A nanobody against a Fido domain-containing protein

The starting design was a 123-residue nanobody lying against a largely helical face of its target, a Fido domain-containing protein from the TACK group of archaea. Every structure here was predicted, and every verdict on binding was inferred from those structures without measurement.

Target sequence: MRVHYLSYEILVNINREITSTYGLAYGILNERALESILETVKYKGSPLKSKKENLAEKAAYLLYELIAQHPFVDGNKRTALIATITFLELNGYQLEFEEKEAEELTIAIGRGKTSYPEVRRWIIGRLKTK

Starting nanobody: QVQLVETGGGLVQAGGSLRLSCVASGGTLGSMTVGWFRQAPGKERDFVAGIFPYVGITYYQDSVKGRFTISRDNAKNTVYLQMNSLKPEDTAVYYCKARDNKNIRRITFSMVWGRGTLVTVSS

Predicted structure:
């Protein structure tokens, strides 16, 4: 089954939605980072892994890098989370978590206190079909 | 708790059009991301289209892009799926789903799927 990816336009518009929702400043600090993340996510995974495992690797890359590279003026953590949820939905998966868990994870990414493999494990443990 | 009801399904010939409605009660859709999903016989449930609440951006599965349009009417607490140029492969039960972008707790368990509405496209 083919993997469906976020476009640059959709990703930027998710940030517009988030900044509007929370009264945050809208802006893009690094367009190249956004483009690079969206292209690189396509190459995460392996043909030897299951669809679920590949989607978790791709989702973890998206979540981790959108926070770590801080490509938007504001709302990077929430944008990254919503973008990841949206990516998984496009591919038939729901991400199940509590708000405090997601807040702790996204803060840890931003502070450099977690790793890509830990983010991947966090996601794969919370993936549901439906 | 929010409850969702889908209407507007039916039998239509290929090339025809239908408009589906997703009406909410017990809560408001105006602050929620709403998505349409479909399940063909013997297939898994598949994403069709989504709409965000404030900026109102829309996003679509590639196979329906240009043919389907998702929209919302907050005064009627309703989200629509306008389906044009229908094909036999669009035959499925169509479901709507809503999620709150501000309060992301247990997204899959906090959502109510409606009963669905059957769309049958004949050749």
């Amino acid at each position: 089954m083919r993997v469906h990816y976020l476009s640059y336009e959709i990703l930027v518009n998710i940030n517009r939605e988030i900044t509007s929702t929370y009264g945050l400043a809208y802006g893009i600090l690094n367009e190249r980072a956004l483009e690079s993340i969206l292209e690189t996510v396509k190459y995460k995974g392996s043909p030897l892994k299951s669809k679920k495992e590949n989607l978790a690797e791709k989702a973890a890359y998206l979540l981790y890098e959108l926070i770590a590279q801080h490509p938007f003026v504001d709302g990077n953590k929430r944008t990254a989370l919503i973008a990841t949820i949206t990516f998984l939905e496009l591919n038939g998966y729901q991400l199940e978590f509590e708000e405090k868990e997601a807040e702790e994870l996204t803060i840890a990414i931003g502070r450099g206190k977690t790793s890509y493999p830990e983010v991947r494990r966090w996601i794969i443990g919370r993936l549901k079909t439906k | 708790q929010v409850q969702l009801v889908e209407t507007g399904g039916g039998l239509v010939q290929a090339g025809g059009s239908l408009r589906l409605s997703c009406v909410a009660s017990g809560g408001t859709l105006g602050s929620m991301t709403v998505g349409w999903f479909r399940q063909a016989p013997g297939k898994e449930r598949d994403f069709v289209a989504g709409i965000f609440p404030y900026v109102g951006i829309t996003y679509y599965q590639d196979s329906v892009k240009g043919r389907f349009t998702i929209s919302r009417d907050n005064a009627k607490n309703t989200v629509y799926l306008q389906m044009n140029s229908l094909k036999p492969e669009d035959t499925a039960v169509y479901y709507c789903k809503a999620r709150d972008n501000k309060n992301i707790r247990r997204i899959t368990f906090s959502m109510v799927w409606g009963r669905g509405t059957l769309v049958t496209v004949s050749s």

Residues are numbered sequentially along each chain, not by an antibody scheme. In CDR2, the binder's Phe52 rested on target Ile14, Glu17 and Ile82, while the backbone at positions 54 and 55 hydrogen-bonded to Glu17. From CDR3, Lys97 and Arg99 formed salt bridges with target Glu89. The framework took part too, with Phe47 against target Glu89 and Leu90, and Asp62 paired with target Arg2.

The first variant combined Val55Leu and Lys102Pro, and predicted binding was improved. The longer leucine kept valine's contacts with target Arg16 and Glu17 and also reached Ser20. In CDR3, proline gave up lysine's contacts with target Thr21 and Tyr22 and settled against the hydrophobic Ile82. Either mutation could have been responsible, and both were carried forward.

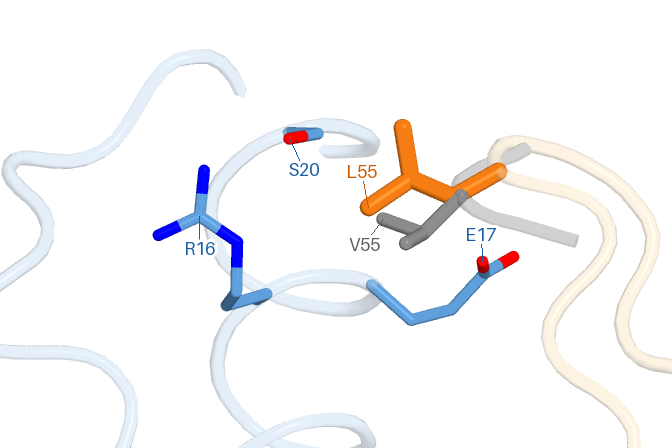
Val55Leu beside target Arg16, Glu17 and Ser20, with the old side chain in gray, the new one in orange and target residues in blue. These views use one predicted model apiece and draw its polar contacts as dashes; the text goes by what most predictions agree on, which may be fewer bonds.

With Leu55Thr, Arg99Lys, Pro102Ser and Arg105Lys together, predicted binding was sharply reduced, and the set was dropped. No reliable pose emerged. Smaller polar residues may have undone the packing at binder positions 55 and 102, and lysine may not have matched Arg99's reach to target Glu89.

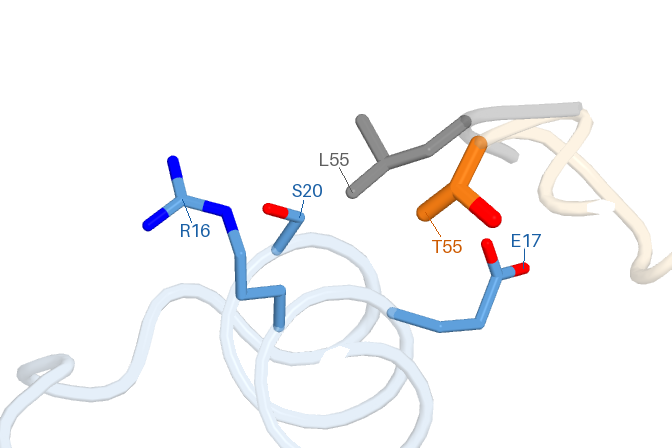
Leu55Thr, laid onto the earlier design's pose, near target Arg16, Glu17 and Ser20.

Arg99Phe alone was predicted to be severely damaging and was not kept. The binder's arginine had lain against target Ile85 while pairing with Glu89. Phenylalanine offers a nonpolar surface but no charge, so losing the salt bridge is a plausible cause, although the variant could not be placed with confidence.

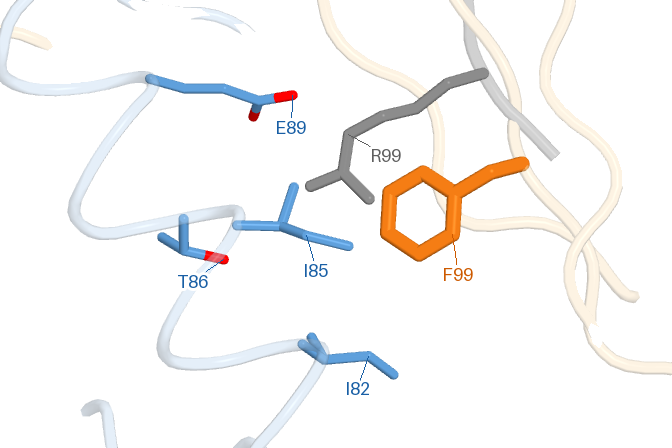
Arg99Phe with target Ile82, Ile85, Thr86 and Glu89.

Pro53Lys made the nanobody far less likely to bind, by the model, and was also discarded. The complex had no convincing arrangement. Since proline had only grazed target Glu17, contacts hardly explain this; its rigid ring may help shape CDR2.

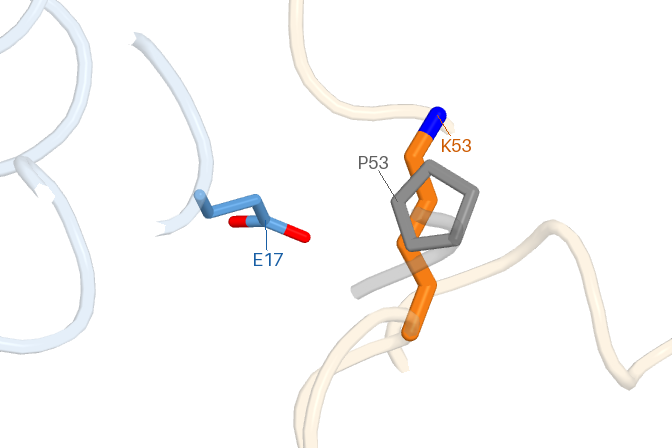
Pro53Lys next to target Glu17.

With Phe52Tyr the modelled interface deteriorated, so phenylalanine stayed. The new ring still lay on target Ile14, Glu17 and Ile82, and its hydroxyl added a hydrogen bond to Thr86. Perhaps that bond did not repay the cost of bringing a polar group into a mostly hydrophobic site.

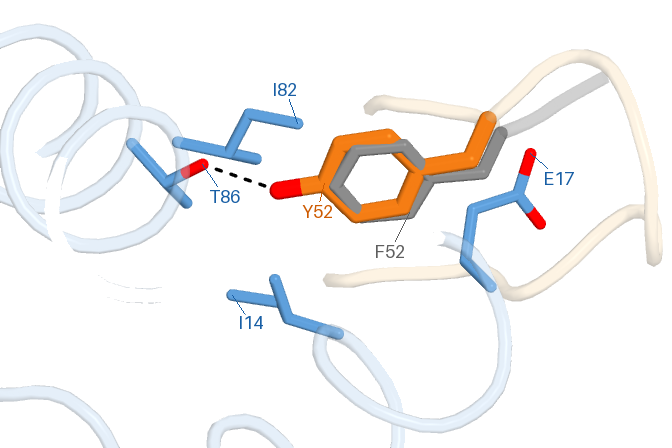
Phe52Tyr among target Ile14, Glu17, Ile82 and Thr86.

Next came Thr58Val, Tyr59Gln, Asn101His and Ile107Asp, which greatly reduced predicted binding and were left behind. The pose became uncertain. Of the binder residues replaced, only Tyr59 had been well engaged, packing against target Ile10 and Thr86 and hydrogen-bonding to Glu89. Its loss was the natural suspect, but was not tested separately.

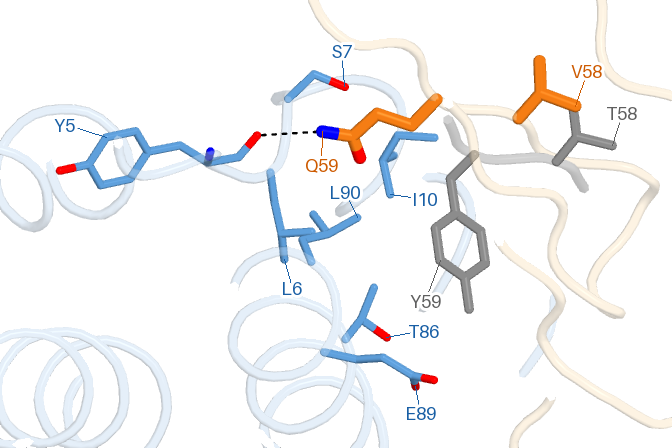
Tyr59Gln and Thr58Val, with target residues including Ile10, Thr86, Glu89 and Leu90.

Tyr54Trp with Arg106Ile was predicted to be highly damaging, and neither was retained. Again there was no trustworthy pose. The binder's Tyr54 had rested on target Ser20 and Thr21, where tryptophan may be too bulky. Arg106 had only brushed target Glu99 and Lys100, though removing its charge could also have mattered.

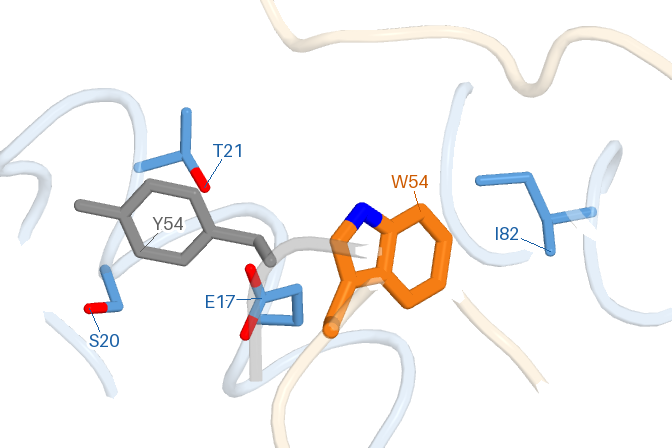
Tyr54Trp near target Glu17, Ser20, Thr21 and Ile82.

The modelled interface deteriorated badly with Pro53Tyr, Tyr54Phe, Arg105Met and Phe109Tyr, leaving the best design so far unchanged. Binder position 54 lost its backbone hydrogen bond to target Glu17, and Leu55 slipped off Ser20, as might happen if CDR2 changed shape without its proline. Positions 105 and 109 kept much the same contacts.

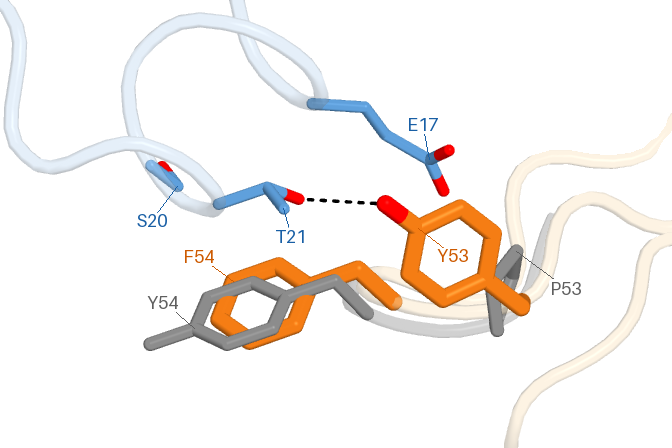
Tyr54Phe and Pro53Tyr beside target Glu17, Ser20 and Thr21.

Leu55Gln and Tyr59Leu together made binding much less likely, by the model, and were rejected. Glutamine lost leucine's hold on target Arg16, Glu17 and Ser20, while Leu59 touched Ile10 and Leu90 but could not hydrogen-bond to Glu89. The nanobody shifted, pulling Phe52 off target Ile14, and new polar contacts from the framework apparently did not compensate.

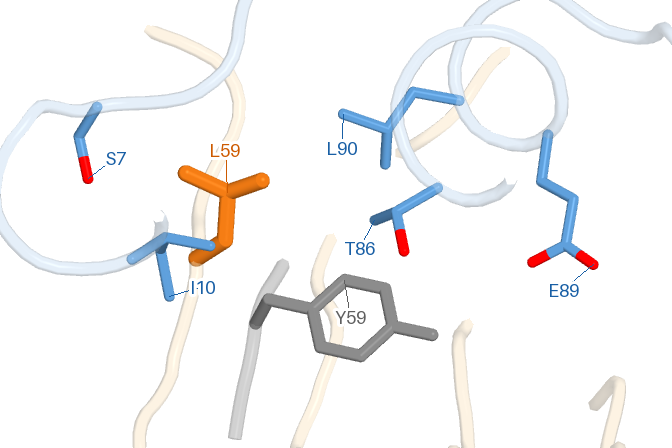
Tyr59Leu with target Ser7, Ile10, Thr86, Glu89 and Leu90.

Asp100Arg was predicted to be advantageous and joined the best design so far. The binder's aspartate had made no lasting contact, whereas arginine formed a salt bridge with target Glu99, and nearby Pro102 gained packing on target Phe97 and Glu99. A long, positive side chain seems better suited to this acidic edge than a short, negative one.

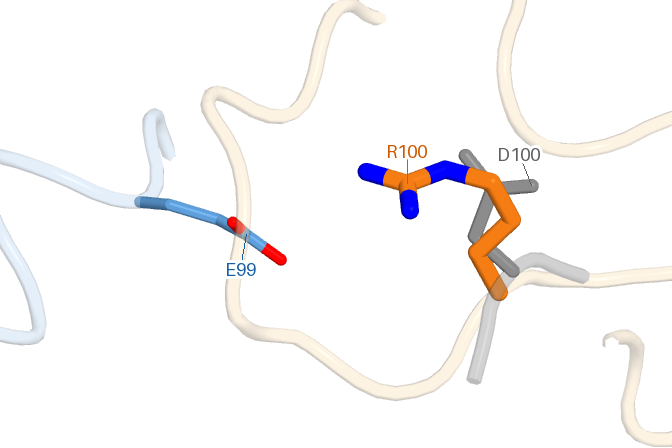
Arg100 replacing Asp100 (Asp100Arg), shown with target Glu99.

Ser31Asp, Tyr54Arg, Asn101Leu and Ile104Pro followed; the modelled interface improved, and all were kept. Arg54 preserved the backbone bond to target Glu17 and added a hydrogen bond to Ser20. Leu101 extended asparagine's contact with target Ile82 to Ile18 and Thr21, a good chemical match for a nonpolar side chain. Pro104 met target Glu103, where isoleucine had made no consistent contact, and the backbone of binder Ile107 bonded to that of Glu99. Position 31, in CDR1, stayed out of the interface. No single mutation could be credited.

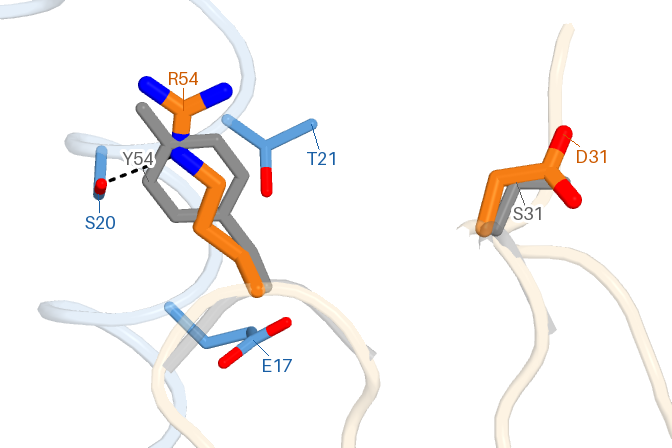
Tyr54Arg and Ser31Asp, with target Glu17, Ser20 and Thr21.

For Pro53Arg, Arg54Asn, Tyr59Phe and Phe109Tyr, predicted binding was heavily reduced, and the variant was set aside. Arg53 gained hydrogen bonds to target Glu17 and Thr21, Asn54 kept arginine's bonds, and Tyr109 sat much as phenylalanine had. However, Phe59 lacked the hydroxyl that had bonded to target Glu89, and binder Phe47 lost that residue too. These losses, or the missing proline, may have outweighed the gains.

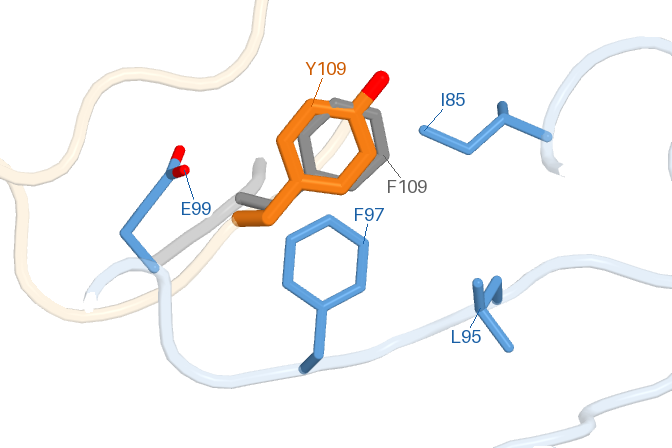
Phe109Tyr against target Ile85, Leu95, Phe97 and Glu99.

A variant with Tyr59Leu, Leu101Ile, Asn103Ala and Arg106Met was far less likely to bind, by the model, and went no further. Leu59 only skimmed tyrosine's former site, and Ile101 left target Ile18 and Thr21 for Tyr22. Ala103 and Met106 picked up some packing, but the backbone bond between binder Ile107 and target Glu99 disappeared. Both CDR2 and CDR3 seemed to fit less well.

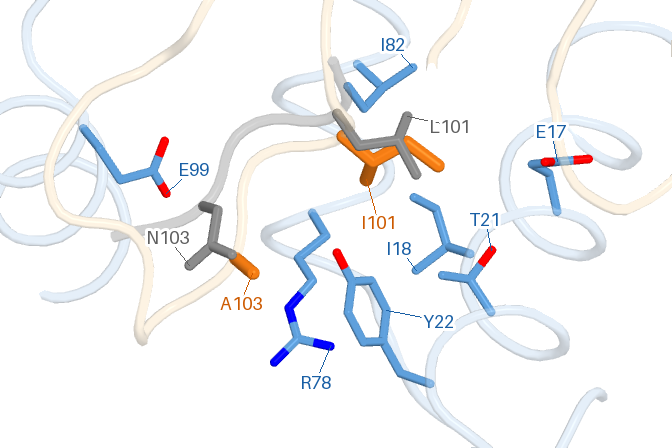
Leu101Ile and Asn103Ala, with target residues including Ile18, Thr21, Tyr22, Ile82 and Glu99.

Phe52Arg caused the modelled interface to deteriorate severely and was not adopted. Arginine made a salt bridge with target Glu17 but abandoned Ile14 and Ile82. The binder's Arg54 also lost its backbone bond to Glu17, and Phe37 and Phe47 came away from Glu89. Like the tyrosine variant, this suggested that the site prefers a wholly nonpolar ring.

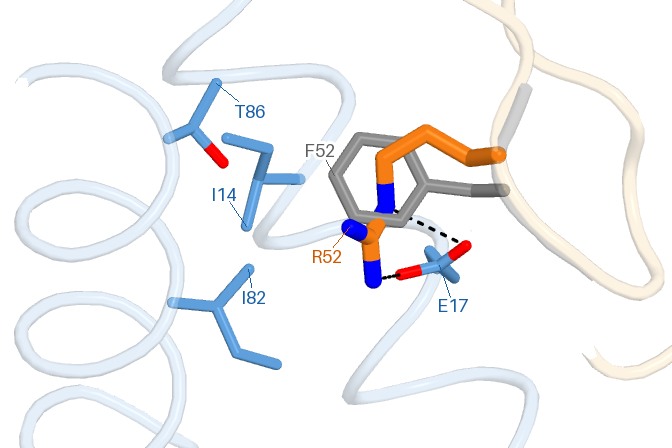
Phe52Arg among target Ile14, Glu17, Ile82 and Thr86.

Pro53Lys paired with Lys97Tyr was predicted to be very damaging, so neither was carried forward. Lys53 made a backbone hydrogen bond to target Glu17, while Tyr97 exchanged the salt bridge to Glu89 for a neutral hydrogen bond and packing. Because Pro53Lys had already fared poorly alone, the cost of losing Lys97 remained unclear.

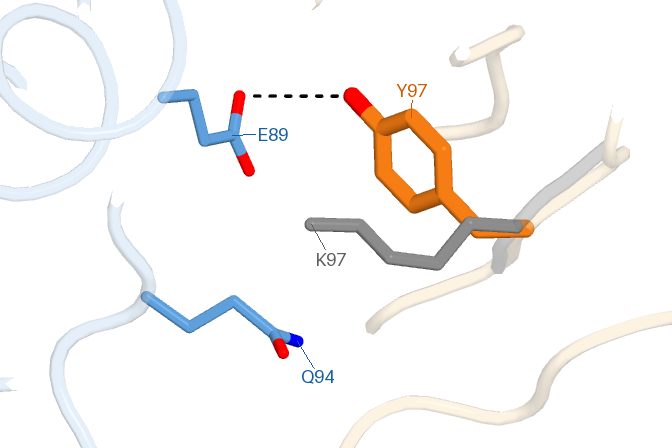
Lys97Tyr with target Glu89 and Gln94.

With Pro104Arg and Arg106Ser, predicted binding was reduced, and the best design so far stood. Arg104 gave up proline's contact with target Glu103 and came close to target Arg78, where the like charges probably repelled. Position 106 remained only marginally in touch with Glu99.

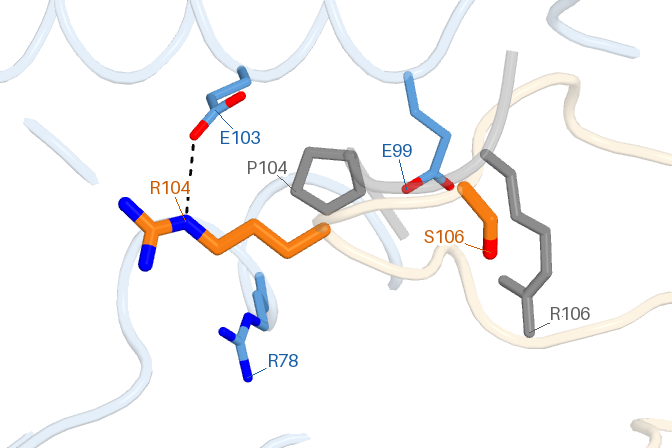
Pro104Arg and Arg106Ser near target Arg78, Glu99 and Glu103.

The best design overall carried Ser31Asp, Tyr54Arg, Val55Leu, Asp100Arg, Asn101Leu, Lys102Pro and Ile104Pro. Its interface was modelled with confidence, and its predicted binding was much improved over the start.

Final nanobody: QVQLVETGGGLVQAGGSLRLSCVASGGTLGDMTVGWFRQAPGKERDFVAGIFPRLGITYYQDSVKGRFTISRDNAKNTVYLQMNSLKPEDTAVYYCKARRLPNPRRITFSMVWGRGTLVTVSS

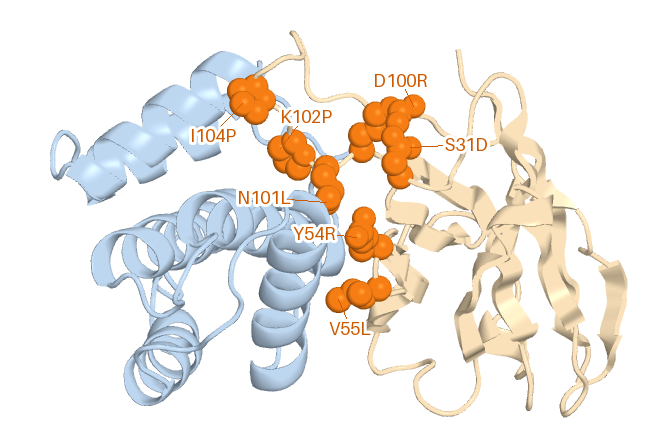
The final complex, with the target in pale blue, the binder in pale orange and side chains that differ from the start as orange spheres.

Against this target, the predictions favor nonpolar cover for the helices, bordered by positive charge near Glu89 and Glu99. The single mutations gave the clearest evidence: the binder did best with Phe52 on target Ile14 and Ile82, proline at 53, Arg99 paired with Glu89, and arginine at 100, although that residue's salt bridge to Glu99 was not a steady feature of the final model. Combined mutations pointed less directly to Leu55 along target Arg16 and Ser20, Tyr59 bonding to Glu89, and Leu101 and Pro102 around Ile82. The final model also had Lys97 paired with target Glu89, Phe109 on Ile85 and Phe97, and backbone hydrogen bonds from CDR2 to Glu17 and from CDR3 to Phe97 and Glu99. The predictions argue against polar groups at binder position 52, replacing Pro53 or Tyr59, removing the charge at 99 and, more tentatively, placing a positive side chain beside target Arg78.